Client: What is the target?

Consultant: Bacterioferritin-associated ferredoxin, a small iron-sulfur protein.

Client: Here is the target sequence: MYVCLCQGVTDGQIRDAIYEGCCSYKDVRQTLGVASQCGKCACLAKQVVRETLTELQATQAALPYPVEFTAA

And the starting antibody Fv: VH: QVQLQQSGPEVVKPGASVKMSCKASGYNITYHLMHWVRQKPGQGLDWIGYISFSTGKADYDEKFKGKATLTSDTSTSTAYMELSSLRSEDTAVYYCARLVPIPPNPDSSMYWGQGTLVTVSS VL: DIVMTQSPDSLAVSLGERVTMNCKSSQSVYGSDIQMNALAWYQQKPGQSPKLLIYWASNRASGVPDRFSGSGSGTDFTLTISSVQAEDVAVYYCQQHYDSNTFGGGTKLEIK

The predicted pose of the binder on its target:
């Protein structure tokens, strides 16, 4: 599903970027260019980032870095 | 194995431009940034900027805007830096590096190229 | 921009001594959203490219001996070498990646 139509970024691409080392919305924005123009997709992109990181934490054996997350 | 292979040394005259390359291998470059760092002889590390392989967009430290131009070619896994209007004080080693985002389980030996020496002399 | 200040500029110690070097940022590099400090330490031996030692302030990169440790939070960070070896002769740089990227001026370690 597209999260950012301006940049053509999908939720799958955001998840893959996190698996490759992105650990924040800022990392994803810099790497993939999400929400660089208007910020309308920022909420959805942030949600996908948070959900992905929370999901990885919950299944942790595979999480590649020691990160503790806040719900914000 | 992650490898960053940089182009060979350059000797140029003041006022010239130089374009150097950094070929990346061993990882999926589209989910990473490529950073560039300058080190003048006997001095510290000086961040130049980064480029995204995914977007082709670059961001620069203010003092390198207008001096450095970062481009990329995803099909060859290669990042480029062009330095323009070279002066003697631009003589330095220029590194490509994967600084941030930090990949999972990073290895100390894997994230910097060998450096490209640029010598600007009359 | 965040200014990174390292101290001392250089030091000379005997083999086996404990070494502490400091890195101070002009503003906090703590990311409250990720609860991590955006700080890394690099080692550069003479004639070599820098190597990653410490990431997220306190995590050792793979291949880094356990005598290296990082600590600190916010604006004040420390790299410690518990028992200096001859191969530790290098310049050590801290780097923030909270906002843009900035390296400290480096600390040169020598064996006397």
């Amino acid at each position: 599903m597209y999260v950012c139509l301006c940049q053509g970024v999908t939720d799958g691409q955001i998840r893959d970027a996190i698996y490759e080392g992105c650990c924040s919305y800022k990392d994803v924005r810099q790497t993939l260019g999400v929400a660089s123009q208007c910020g309308k997709c920022a909420c959805l992109a942030k949600q996908v980032v948070r959900e992905t990181l929370t999901e990885l934490q919950a299944t942790q054996a595979a999480l590649p870095y020691p990160v503790e997350f806040t719900a914000a | 194995q992650v490898q960053l292979q940089q182009s060979g040394p350059e000797v140029v005259k003041p006022g010239a431009s130089v374009k150097m390359s950094c070929k990346a291998s061993g990882y999926n470059i589209t989910y990473h940034l490529m950073h560039w760092v300058r080190q003048k002889p006997g001095q510290g590390l000086d961040w130049i900027g980064y480029i995204s392989f995914s977007t082709g967009k670059a961001d620069y430290d203010e003092k390198f805007k207008g001096k450095a131009t970062l481009t990329s070619d995803t099909s060859t896994s290669t990042a480029y830096m062009e330095l323009s209007s070279l002066r003697s004080e631009d003589t330095a080693v220029y590194y490509c590096a994967r600084l941030v985002p930090i990949p999972p389980n990073p290895d100390s030996s894997m994230y910097w190229g060998q450096g490209t020496l640029v010598t600007v002399s009359s | 921009d965040i200014v990174m200040t390292q101290s001392p500029d250089s030091l000379a110690v005997s083999l086996g001594e404990r070494v502490t070097m400091n890195c101070k940022s002009s503003q906090s590099v703590y990311g409250s959203d990720i609860q991590m400090n955006a700080l890394a330490w690099y080692q550069q031996k003479p004639g070599q490219s820098p190597k990653l030692l410490i990431y997220w302030a306190s995590n050792r990169a793979s291949g880094v001996p356990d005598r290296f440790s990082g600590s600190g939070s916010g604006t004040d960070f420390t790299l410690t070498i518990s028992s200096v070896q001859a191969e530790d002769v290098a310049v050590y740089y801290c780097q923030q990646h909270y906002d843009s990227n900035t390296f400290g001026g480096g600390t040169k370690l020598e064996i006397k």

Where is the site?

Consultant: Mainly along the target's helices and connecting loop from Gln13 to Leu32. HC and LC mark the antibody's heavy and light chains, each numbered sequentially; unmarked residues are the target's. All structures and binding effects here are computed, with nothing measured.

Client: What about tyrosine in place of HC Lys57, which grazes Ser36, and arginine in place of LC Tyr98, whose backbone hydrogen-bonds to Lys26?

Consultant: Predicted binding is essentially unchanged, so the starting design remains the current lead. HC Tyr57 finds no lasting contact, and LC Arg98 keeps the backbone bond but puts positive charge beside Lys26.

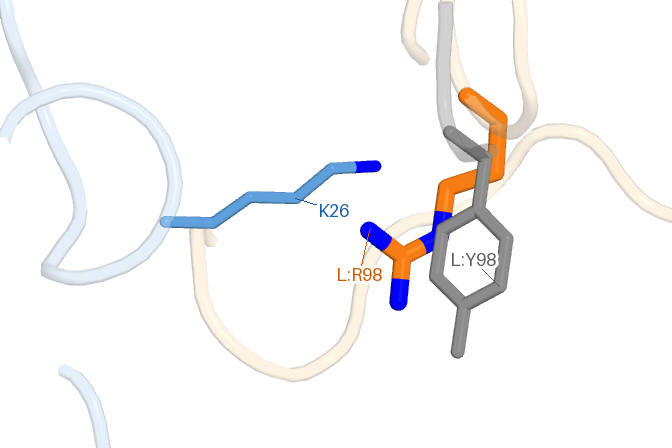
Arginine in place of LC Tyr98 near Lys26, with the old side chain gray, the new orange and target residues blue. These views use one predicted model apiece and draw its polar contacts as dashes; the description keeps to bonds found in a majority of the models.

Client: And histidine in place of HC Pro104, which lies against Glu20 and Pro64, with leucine in place of LC Ala38, which has no stable contact?

Consultant: This outperforms in silico and becomes the current lead. HC His104 rests against Tyr19 and Leu56, and LC Leu38 brushes Cys23, though LC Tyr98 loses its bond. Covering more nonpolar surface may explain the gain.

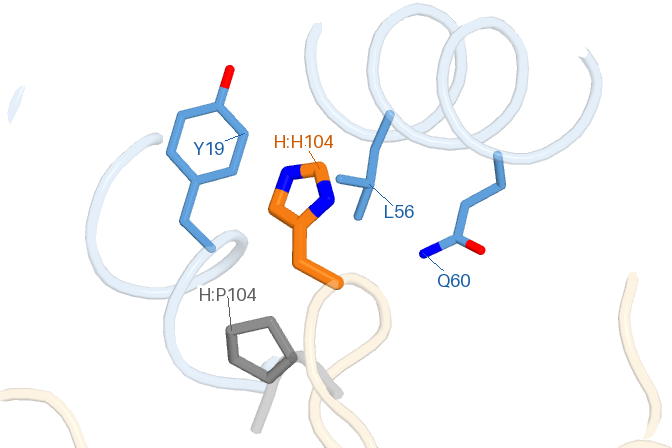
Histidine in place of HC Pro104, with Tyr19, Leu56 and Gln60.

Client: Take glutamine in place of HC Leu33 and arginine in place of LC Ile34.

Consultant: HC Leu33 sits against Gln30 and Thr31; LC Ile34 now contacts Cys23 and Leu53, its backbone bonding to Gln57. Predicted binding is sharply reduced. No reliable pose emerges, possibly because both nonpolar contacts turn polar.

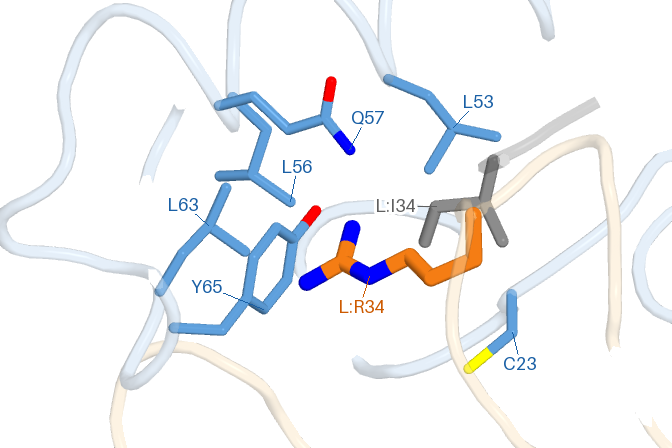
Arginine in place of LC Ile34, with Cys23, Leu53 and Gln57.

Client: How about lysine in place of HC Thr55, which touches Leu32, and tyrosine in place of LC Ile34, beside Cys23 and Leu53?

Consultant: The pair underperforms in silico. HC Lys55 hydrogen-bonds to Gln7's backbone and LC Tyr34 to Ser24, but the antibody shifts. LC Asp33 loses Ser24 and Tyr25, and LC Asp99 its salt bridge to Lys26, which probably outweighs the gains.

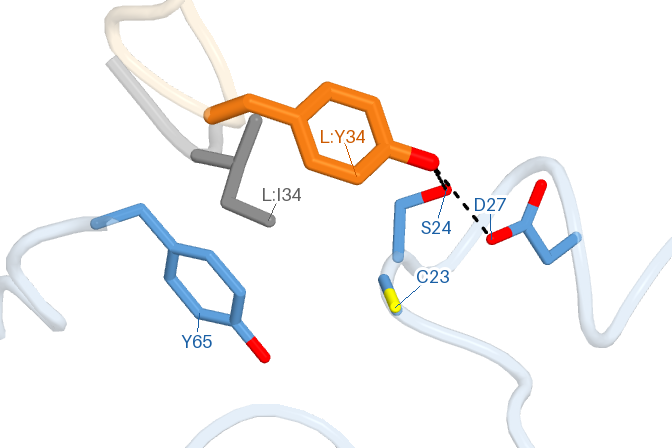
Tyrosine in place of LC Ile34, with Cys23, Ser24 and Tyr65.

Client: Suppose isoleucine in place of HC Leu33, against Gln30 and Thr31, and leucine in place of HC Pro103, against Gly21 and Leu56?

Consultant: That is expected to be a weaker binder, and its placement is uncertain. Both swaps stay nonpolar, so side-chain shape or loop stiffness may matter.

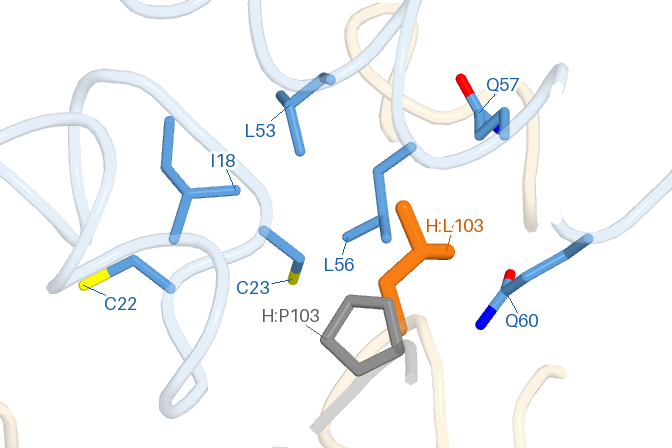
Leucine in place of HC Pro103, with Ile18, Cys23 and Leu56.

Client: What of asparagine in place of that same HC Pro103, with arginine in place of HC Asn105, which lacks a consistent contact?

Consultant: Predicted binding is about level, so the current lead stands. In a shifted pose, HC Asn103 keeps Gly21 and bonds through its backbone to Gln60, while HC Arg105 skims Glu20. Proline appears dispensable here.

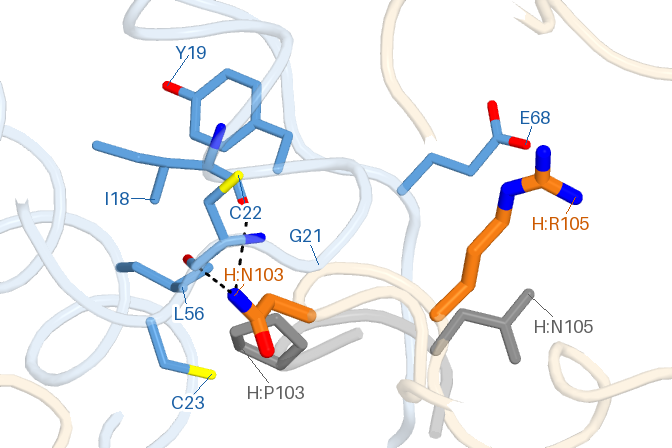
Asparagine in place of HC Pro103 and arginine in place of HC Asn105, with Tyr19, Gly21 and Leu56.

Client: And aspartate in place of HC Tyr31, with lysine in place of LC Ile34?

Consultant: HC Tyr31 covers Gln13, Asp16, Ala17, Glu20 and Leu32, hydrogen-bonding to Asp16; LC Ile34 leans on Cys23 and Leu53. The variant underperforms badly in silico, with no dependable pose. Aspartate would face acidic neighbors and lysine a nonpolar patch, so either could be responsible.

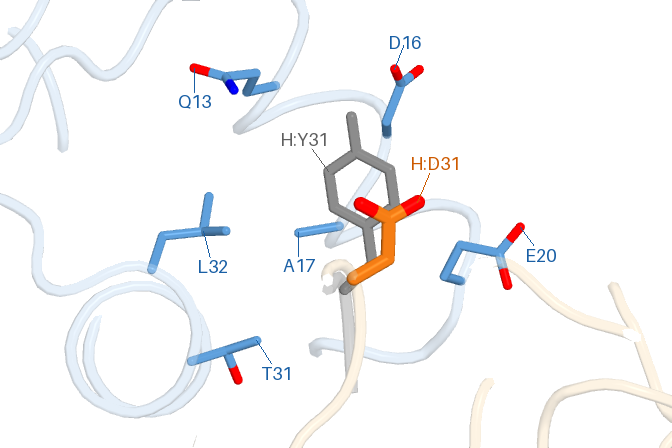
Aspartate in place of HC Tyr31, with Asp16, Glu20 and Leu32.

Client: Consider glutamate in place of HC Leu33, by Gln30 and Thr31, and valine in place of LC Ile34, by Cys23 and Leu53.

Consultant: This is expected to be a much weaker binder, and the model cannot place it confidently. Burying glutamate's charge could be costly, and the shorter valine may fill its space less well.

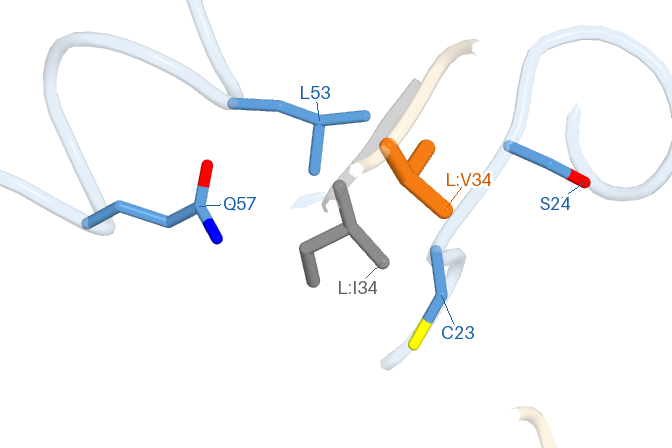
Valine in place of LC Ile34, with Cys23, Leu53 and Gln57.

Client: At those HC Leu33 and HC Pro103 contacts, what about tyrosine in place of the leucine and arginine in place of the proline?

Consultant: Predicted binding is greatly reduced. No trustworthy pose shows why, though either larger side chain might crowd the interface.

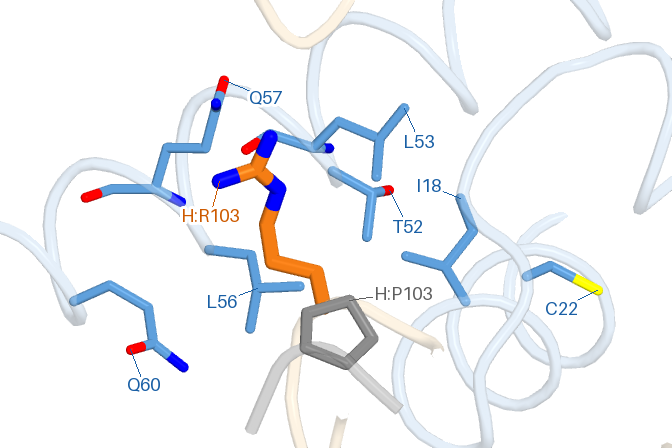
Arginine in place of HC Pro103, with Ile18, Leu53 and Leu56.

Client: How about threonine in place of HC Val100, arginine in place of HC His104 and asparagine in place of HC Asp107?

Consultant: HC Val100 grazes Gly21, Cys23 and Asp27, HC His104 meets Tyr19 and Leu56, and HC Asp107 holds no regular contact. Predicted binding is improved, making this the current lead. The pose adjusts: HC Thr100 settles against Gly21, HC Arg104 against Leu56 and LC Leu38 against Cys23, while HC Asn107 stays free. A more positive loop may suit the acidic surface around Glu20, but this step isolates no single swap.

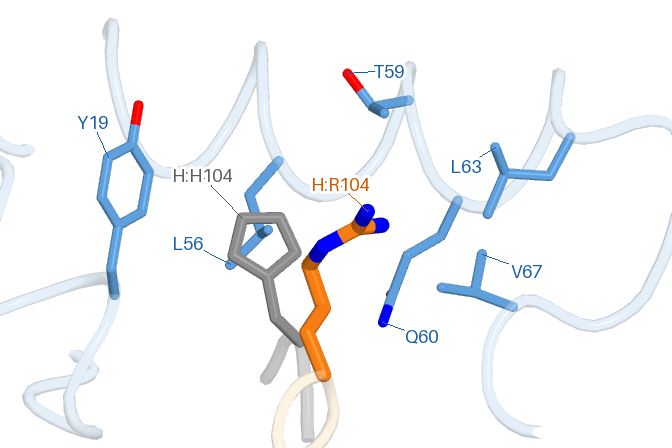
Arginine in place of HC His104, with Tyr19, Leu56 and Gln60.

Client: And lysine in place of HC Tyr31, which spans Gln13, Asp16, Ala17, Glu20 and Leu32, plus lysine in place of LC Gln35, which brushes Gln57?

Consultant: Together they underperform in silico. LC Lys35 still only brushes Gln57. HC Lys31 forms a salt bridge with Asp16 but gives up Gln13, Ala17 and Leu32, suggesting that broad coverage matters more than a charge pair.

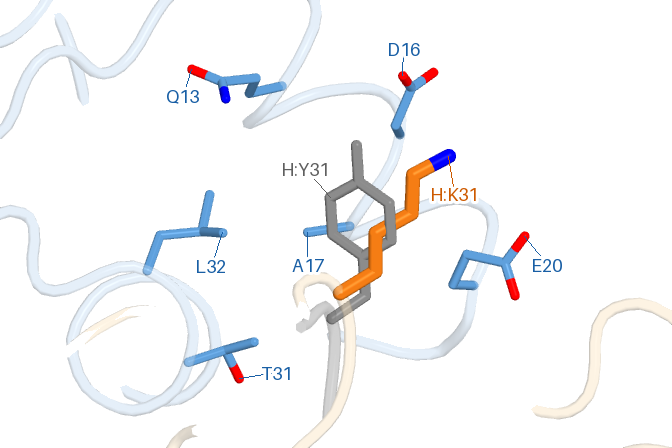
Lysine in place of HC Tyr31, with Gln13, Asp16 and Glu20.

Client: What about phenylalanine in place of HC Leu33, against Gln30 and Thr31, and tyrosine in place of HC Ile102, against Glu20 and Gly21?

Consultant: Expect a far weaker binder, with no convincing pose. The rings may not fit; every replacement of HC Leu33 so far accompanies a loss, though always alongside another swap.

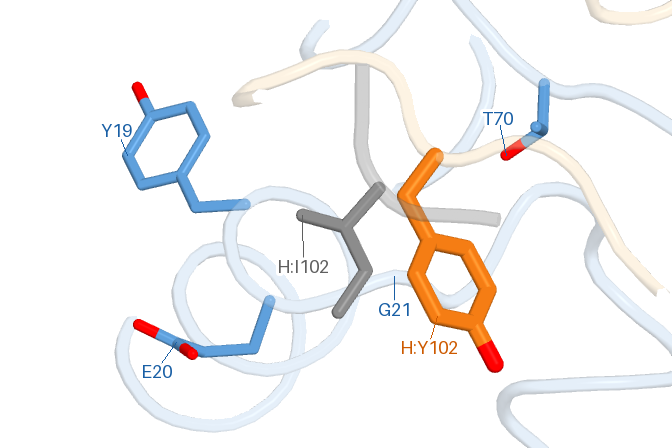
Tyrosine in place of HC Ile102, with Tyr19, Glu20 and Gly21.

Client: Take arginine in place of HC Ser54, lightly touching Thr31 and Leu32, and methionine in place of HC Ile102, by Glu20 and Gly21.

Consultant: The result outperforms in silico and is now the current lead. With the pose shifted, HC Arg54 hydrogen-bonds to the backbones of Gln7, Gly8 and Leu32. HC Met102 reaches Ile18, Cys23 and Leu56 and forms a backbone-to-backbone bond with Gly21. HC Pro101 gains Cys23 and Asp27, though LC Leu38 loses Cys23. Arginine suits exposed carbonyls and flexible methionine a nonpolar hollow, so both plausibly contribute.

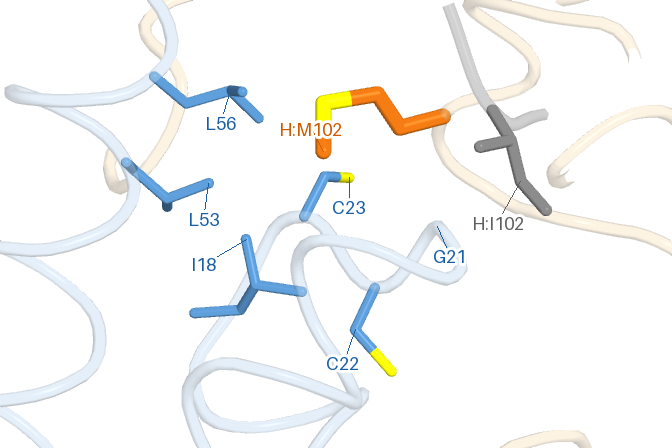
Methionine in place of HC Ile102, with Ile18, Gly21, Cys23 and Leu56.

Client: And arginine in place of HC Tyr50, which rests on Gln30, with tyrosine in place of HC Arg54 and its backbone partners?

Consultant: Predicted binding is reduced. HC Arg50 hardly reaches Gln30. HC Tyr54 contacts Val9 and Leu32 but bonds only to Gly8, and HC Met102 slips off Ile18 as the pose moves. Those losses likely add up.

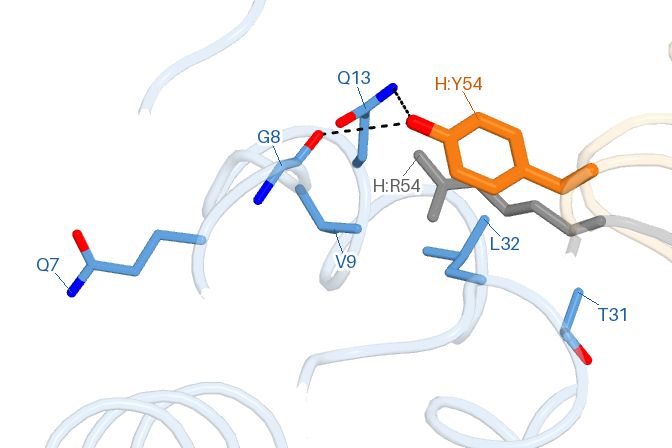
Tyrosine in place of HC Arg54, with Gly8, Val9 and Leu32.

Client: How about phenylalanine in place of HC Thr55, now skimming Thr31, Leu32 and Gly33, and tyrosine in place of HC Pro101, against Cys23 and Asp27?

Consultant: This step underperforms in silico. HC Phe55 spreads over Gln7, Leu32, Gly33 and Ser36, but HC Tyr101 finds no stable partner, HC Thr100 loses Gly21, and HC Met102 loses Ile18 and its Gly21 bond. The proline may help shape this loop.

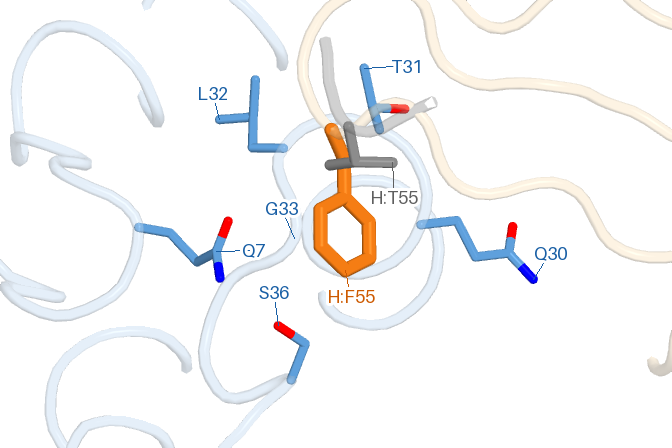
Phenylalanine in place of HC Thr55, with Gln7, Leu32, Gly33 and Ser36.

Client: Which design is best overall?

Consultant: The one carrying HC Arg54, Thr100, Met102, Arg104 and Asn107 with LC Leu38. It is expected to be a much stronger binder than the start, with moderate confidence in its modelled interface: VH: QVQLQQSGPEVVKPGASVKMSCKASGYNITYHLMHWVRQKPGQGLDWIGYISFRTGKADYDEKFKGKATLTSDTSTSTAYMELSSLRSEDTAVYYCARLTPMPRNPNSSMYWGQGTLVTVSS VL: DIVMTQSPDSLAVSLGERVTMNCKSSQSVYGSDIQMNLLAWYQQKPGQSPKLLIYWASNRASGVPDRFSGSGSGTDFTLTISSVQAEDVAVYYCQQHYDSNTFGGGTKLEIK

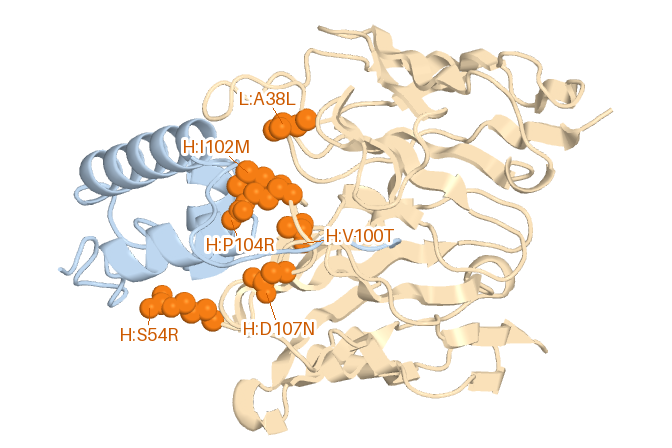
The final complex, target pale blue and antibody pale orange, with changed side chains as orange spheres.

Client: So what does this target want?

Consultant: The predictions favor a broad aromatic at HC 31 over Gln13 to Glu20, leucine at HC 33 against Gln30 and Thr31, and tyrosine at HC 50 beside Gln30. They favor a long hydrogen-bond donor at HC 54, proline at HC 101, a flexible nonpolar side chain at HC 102 reaching Ile18 and Leu56, and arginine at HC 104 by Tyr19's backbone. Isoleucine suits LC 34 against Cys23 and Leu53, while LC Asp33 holds Ser24 and Tyr25, and LC Asp99 pairs with Lys26.

They disfavor replacing HC Leu33 or LC Ile34, putting charge at HC 31, and adding rings at HC 101 or 102. Since swaps always come in groups, each position's role remains an inference.